Interviewer: The target is the bacterial sulfur reduction protein DsrE: MSNTFCVTITHCKTDGDKATLGFVVANAAQGSEKQTMVFLSSDGVYCAVPEEMVKINEGGPFAPLKDLVEKFIKAGGKIYVCTPCMKKRGITEADLIEGATPAGGAALVEWLSNGSPSVAY

The starting minibinder is: SNYDGYSADELIAMMRAFVENKLGIKFSENEWRQLRELAEHDRALVKIRLIALLGRDSKDYMAEAAAALQTKEGRDRFFDDFMNEVVAYANQ

The predicted pose of the binder on its target:
Amino acid sequence: MSNTFCVTITHCKTDGDKATLGFVVANAAQGSEKQTMVFLSSDGVYCAVPEEMVKINEGGPFAPLKDLVEKFIKAGGKIYVCTPCMKKRGITEADLIEGATPAGGAALVEWLSNGSPSVAY
Amino acid sequence: SNYDGYSADELIAMMRAFVENKLGIKFSENEWRQLRELAEHDRALVKIRLIALLGRDSKDYMAEAAAALQTKEGRDRFFDDFMNEVVAYANQ
């Protein structure tokens, strides 16, 4: 089993709690010395768009999504953003936070095929 | 803790019974398989994954899971408390 972890996130505007919890988990894994990748698809692609991520602040035990995303990137976490999901929504690479990379499902399959455990939000 | 005398197979079976029967939550077969593998190979990661799944699928655990995930001490305490309930349920 490789020393890696994966979090897939399909929500942002549709469910801010899931977007936020997904990045809490990703940060926990990255902070536990696991090379961690977050794969953003469907509505989840907005988690990597600064204009949209700043709107997600669920409160309570949850830090703002922006703070969690920036922390994850600073810690060396990898963020891949589903290219067809971006195209459907009119999102270009220039719209993404620095540190997030457009990618296809093949990148997700490759990551998981090396035995990475994962959790979906 | 009350769970130290059980094998990984026994603990996963007891966890599954508790999660499905007491909590009414269904993780996928692949999710159970990964938890089983992690239980033998990565104690830190099995805690993270279990707490994440509970927070995802249980309104009752969502806030507690988010708080617990933020520190190793929080994850350890959550896991110990959860597993003690799991064992108590199995032995009722």

Designer: All structures and binding effects here are model predictions, not experimental findings.

Interviewer: The first mutant carries A44D, in the binder's third helix. What does the alanine touch?

Designer: That is unclear, because the starting design has no reliable pose. The mutant scores above it and becomes the running best. D44 hydrogen-bonds to the target's S32, which may help the binder settle.

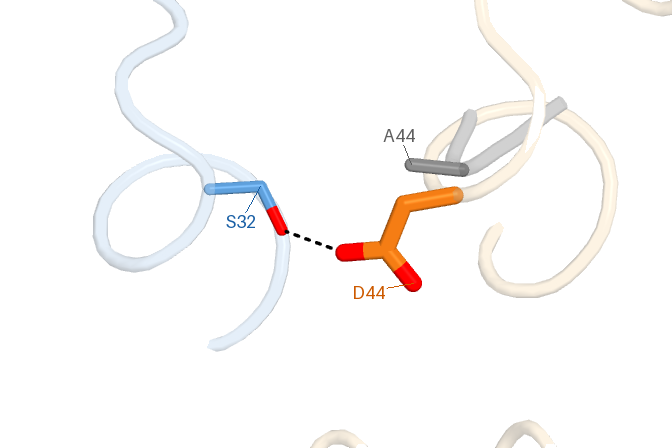
A44D beside the target's S32, with the old side chain gray, the new one orange and target residues blue. Each close-up shows one of several predicted models, with close polar atoms joined by dashes; the description keeps to bonds found in a majority of the models.

Interviewer: What about R56T with A63L?

Designer: In helix 3, R56 hydrogen-bonds to the backbone of the target's A120 and lies against its Y121. A63, in helix 4, rests on the target's P61. The pair is expected to hurt, and the pose becomes uncertain. Threonine may lack arginine's reach, or leucine may crowd the proline.

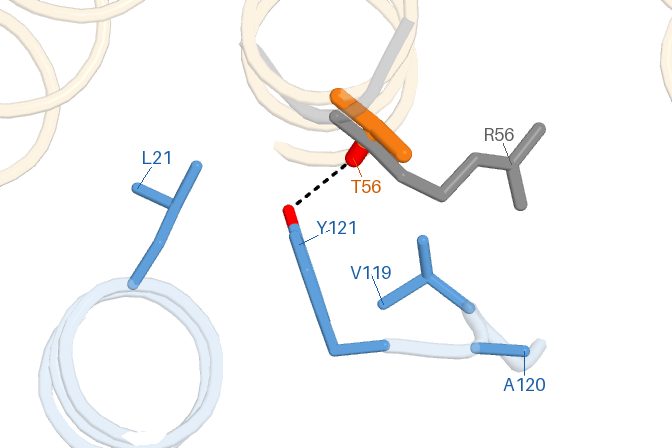
R56T with the target's L21, V119, A120 and Y121.

Interviewer: And A13R, in helix 1?

Designer: A13 makes no lasting contact with the target. The mutant scores level with the running best, and the swap is not kept. Arginine finds no partner either.

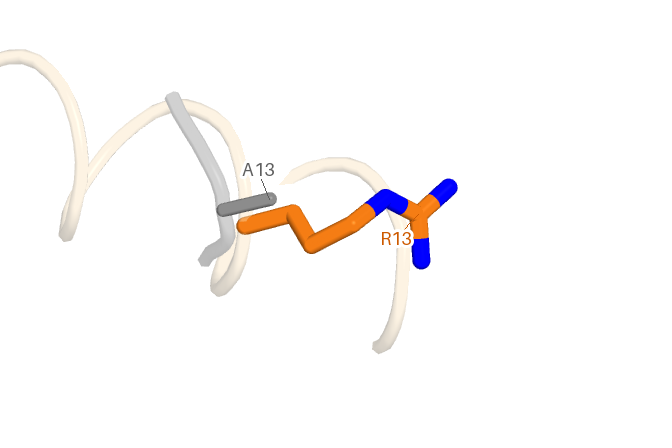
A13R, with no target residue close enough to draw.

Interviewer: What does V46F do?

Designer: V46 is in helix 3 but does not engage the target. The score hardly moves, so valine stays. Phenylalanine adds no steady contact, and the binder's D44 loses its bond to the target's S32, suggesting that this bond is dispensable.

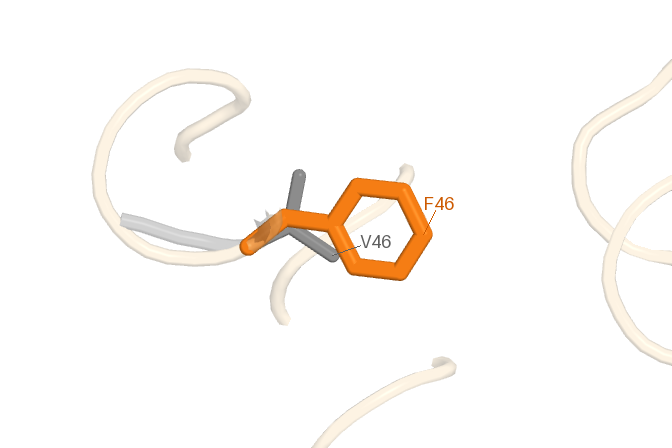
V46F, with no target residue in drawing range.

Interviewer: How about A52E with A67Y?

Designer: A52, in helix 3, nestles against the target's V25 and V119, and its backbone hydrogen-bonds to the target's Y121. A67, in helix 4, grazes the target's P61. This mutant scores far below the running best and has no dependable pose. Burying a charge between valines is probably costly, though the bulky tyrosine could contribute.

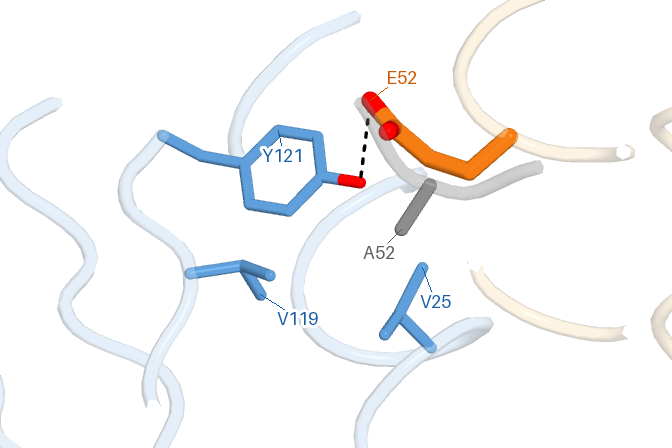
A52E with the target's V25, V119 and Y121.

Interviewer: Suppose A52S comes with I48A?

Designer: A52 sits on those valines, and I48, a helical turn earlier, covers the target's A28. Together the swaps are expected to hurt badly, and no clear pose emerges. One removes hydrophobic surface and the other brings a hydroxyl into a nonpolar spot, so either could be responsible.

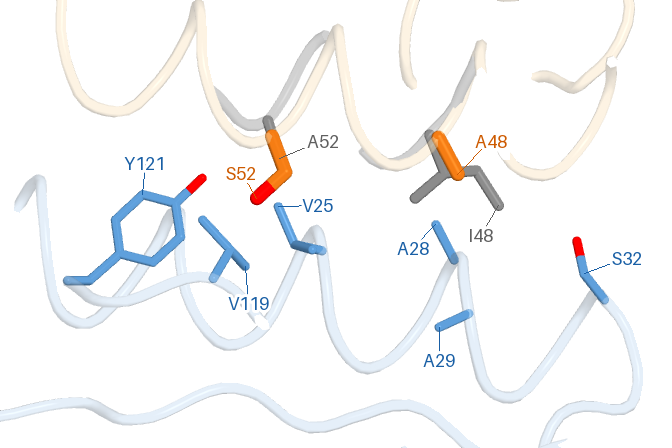
I48A and A52S laid onto the earlier pose, with the target's V25, A28, A29, S32, V119 and Y121.

Interviewer: What happens with E40K and R49Q?

Designer: E40, in helix 2, has no regular partner on the target, while R49, in helix 3, hydrogen-bonds to the backbone of the target's S118. The mutant scores far above the running best and replaces it. Q49 keeps that bond, and K40 makes no steady contact. A neutral amide may suit this strand better than a long, charged arginine, but the contacts don't explain the gain, and neither swap can be credited alone.

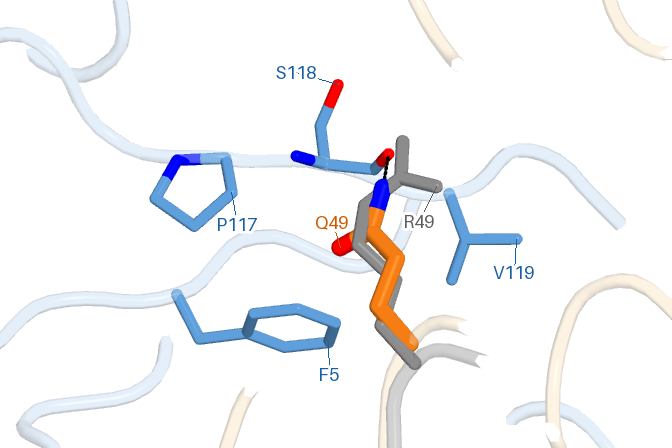
R49Q with the target's F5, P117, S118 and V119.

Interviewer: And L53I with L69E?

Designer: L53, in helix 3, leans on the target's V119. L69, in helix 4, spans the target's V24, V25 and A28. The score falls far below the running best, and the binder's placement becomes unreliable. Glutamate on that hydrophobic helix face is the likelier cause, although isoleucine's branching could also spoil the fit.

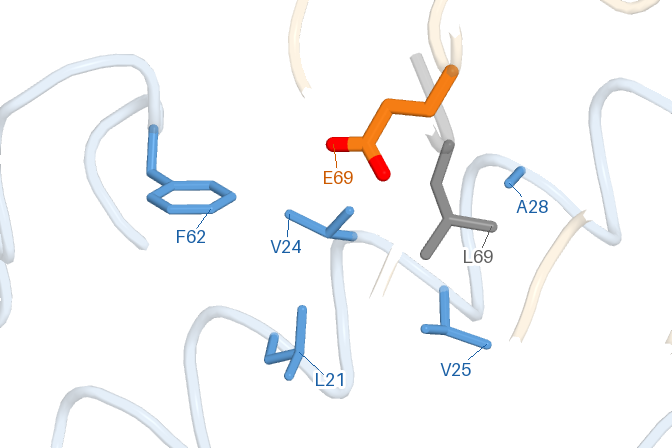
L69E with the target's L21, V24, V25, A28 and F62.

Interviewer: What about D42T with I48L?

Designer: D42, in the loop before helix 3, forms a salt bridge with the target's K34, and I48 covers the target's A28. These swaps are expected to hurt a great deal. The binder shifts, neither new residue holds a contact, and the binder's A66 leaves the target's P61. The lost charge, the altered shape or both may unseat it.

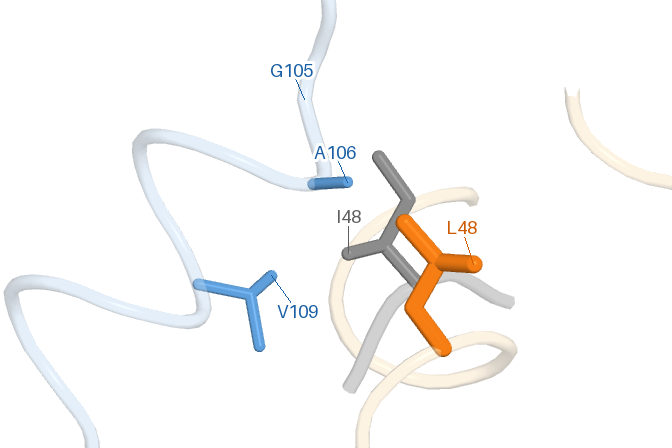
I48L with the old binder laid onto the new pose, showing the target's G105, A106 and V109.

Interviewer: How does A52M fare with G55D?

Designer: A52 lies against the target's V25 and V119, and G55, a turn further along, just brushes the target's L21. The mutant lands far below the running best, without a trustworthy pose. Both swaps add bulk where the binder seems to approach closely, and aspartate also puts a charge near a leucine.

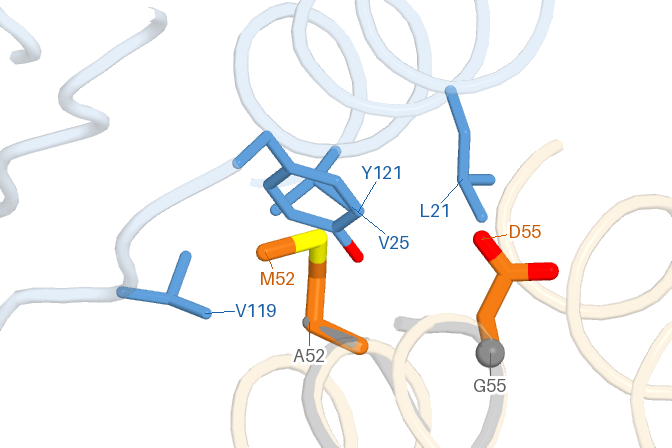
A52M and G55D laid onto the earlier pose, with the target's L21, V25, V119 and Y121.

Interviewer: And A52V with A67D?

Designer: The two alanines sit at the target's valine pair and at the fringe of its P61, respectively. Again the score is far below the running best. V52 meets the target's L21 and V25 but loses V119 and the backbone bond to Y121, while D67 has no steady partner. The binder's L38 and L69 also lose the target's P117 and V24, respectively. Position 52 may need something both small and nonpolar, though every swap there comes with a second one.

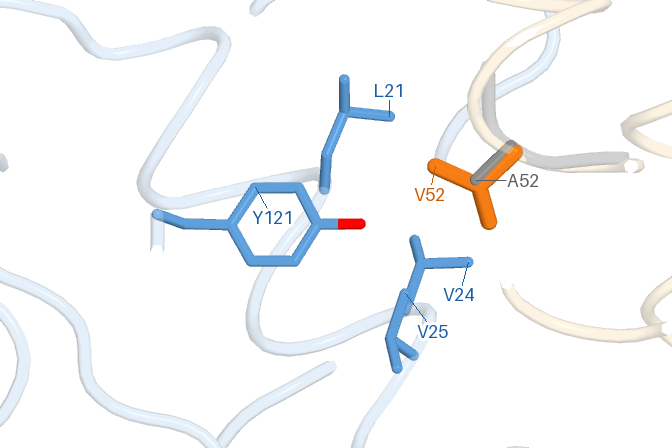
A52V with the old binder laid onto the new pose, showing the target's L21, V24, V25 and Y121.

Interviewer: What does D42H do alone?

Designer: It replaces the aspartate paired with the target's K34, and it is expected to hurt. Histidine still hydrogen-bonds to the lysine, but the salt bridge is gone, which suggests that the negative charge matters.

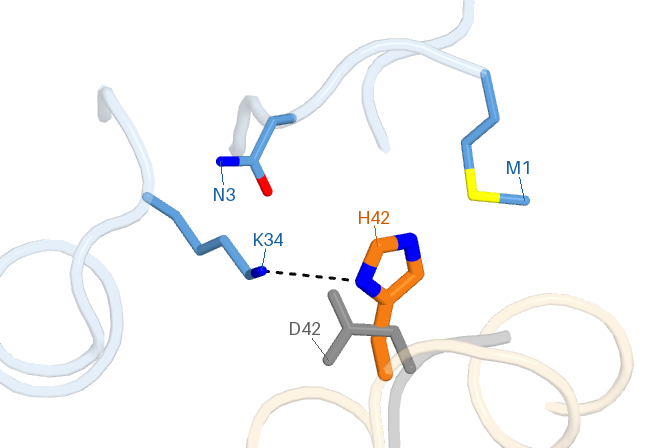
D42H with the target's M1, N3 and K34.

Interviewer: And D42Q with R75H?

Designer: D42 holds that salt bridge, and R75, in helix 5, hydrogen-bonds to the target's S32. The mutant scores below the running best. Q42 offers the target's K34 only a neutral hydrogen bond, and the shorter H75 merely skims the target's A28 and S32. Both losses may count.

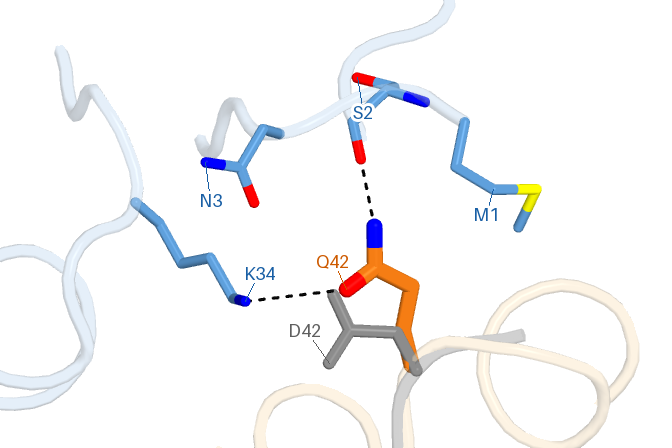
D42Q with the target's M1, S2, N3 and K34.

Interviewer: What about A17D with H41N?

Designer: The binder's A17, in helix 1, and H41, in helix 2, have no steady hold on the target. The pair is expected to help, and this mutant becomes the running best. Neither new residue gains a lasting contact, so the interface offers no explanation.

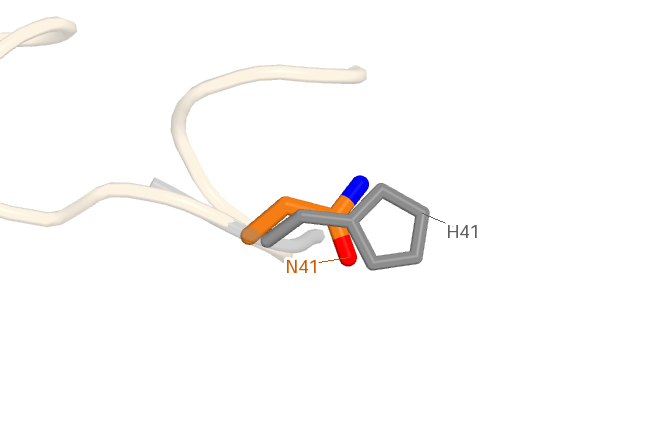
H41N, with no target residue near enough to show.

Interviewer: How does M62R do?

Designer: The binder's M62, in helix 4, lies against the target's D17 and F62. The swap scores far below the running best. Arginine stays against the target's D17 and gains a salt bridge to it, but loses the phenylalanine. The new charge pair apparently cannot make up for that hydrophobic packing.

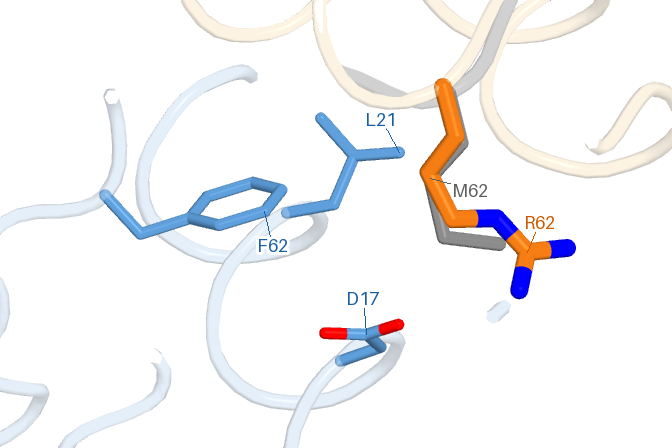
M62R with the target's D17, L21 and F62.

Interviewer: What if E85Q accompanies M62R?

Designer: E85, in helix 5, has no stable target contact, whereas M62 touches the target's D17 and F62. This combination is also expected to hurt severely. Q85 picks up nothing, and R62 makes the same trade, which probably accounts for the drop.

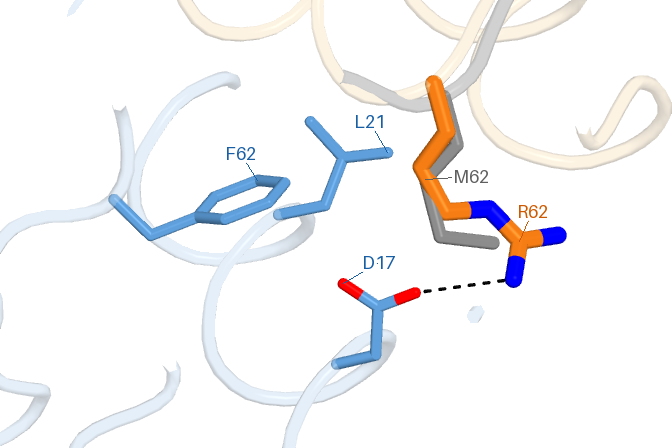
M62R in the mutant with E85Q, beside the target's D17, L21 and F62.

Interviewer: And A13R with M62R?

Designer: A13 is off the interface, and M62 has those same two partners. The mutant scores far below the running best. R13 stays unengaged, R62 again gives up the target's F62 for the salt bridge, and the binder's Q70 loses its hydrogen bond to the backbone of the target's P61. Since A13R made little difference earlier, M62R is the likely cause.

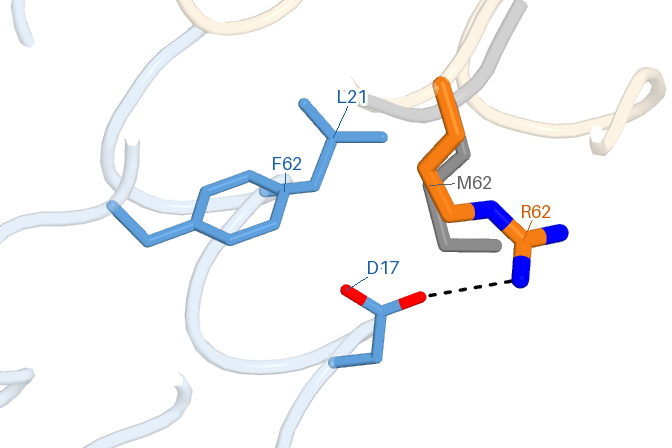
M62R in the mutant with A13R, beside the target's D17, L21 and F62.

Interviewer: Which design comes out best overall?

Designer: The one carrying A17D, E40K, H41N, A44D and R49Q. It scores far above the start and has a confidently predicted interface. Its sequence is: SNYDGYSADELIAMMRDFVENKLGIKFSENEWRQLRELAKNDRDLVKIQLIALLGRDSKDYMAEAAAALQTKEGRDRFFDDFMNEVVAYANQ

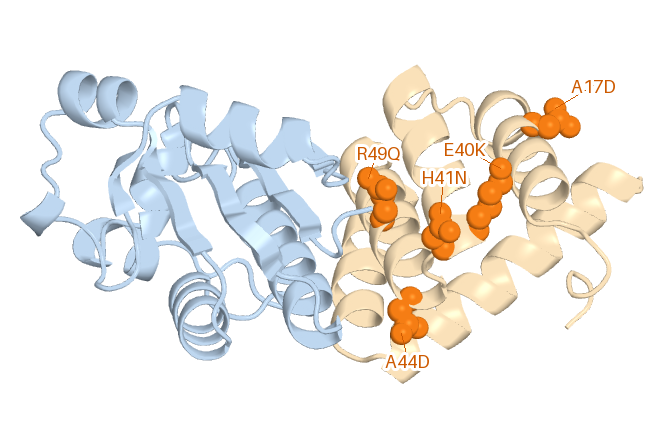
The final complex, with the target pale blue, the binder pale orange and side chains that differ from the start as orange spheres.

Interviewer: What does this target want from a binder?

Designer: The predictions favor a close, nonpolar fit from helices 3 and 4. The binder's I48 and L69 cover the target's helix around V24, V25 and A28, with little A52 tucked against the target's V25 and V119. The binder's M62 and A66 meet the target's loop at P61 and F62, while its L38 and L45 rest on the target's P117 and F5, respectively.

Around that core, they favor polar side chains that reach the target's backbone: Q34 and Q49 to its S118, R56 to its A120 and Q70 to its P61. A negative charge at binder position 42 suits the target's K34, and R75 reaches the target's S32.

They disfavor neutralizing D42 or trading M62's packing for a salt bridge. On the evidence of paired swaps only, they also argue against charge at binder position 69, bulk or polarity at 52, and shortening or reshaping I48.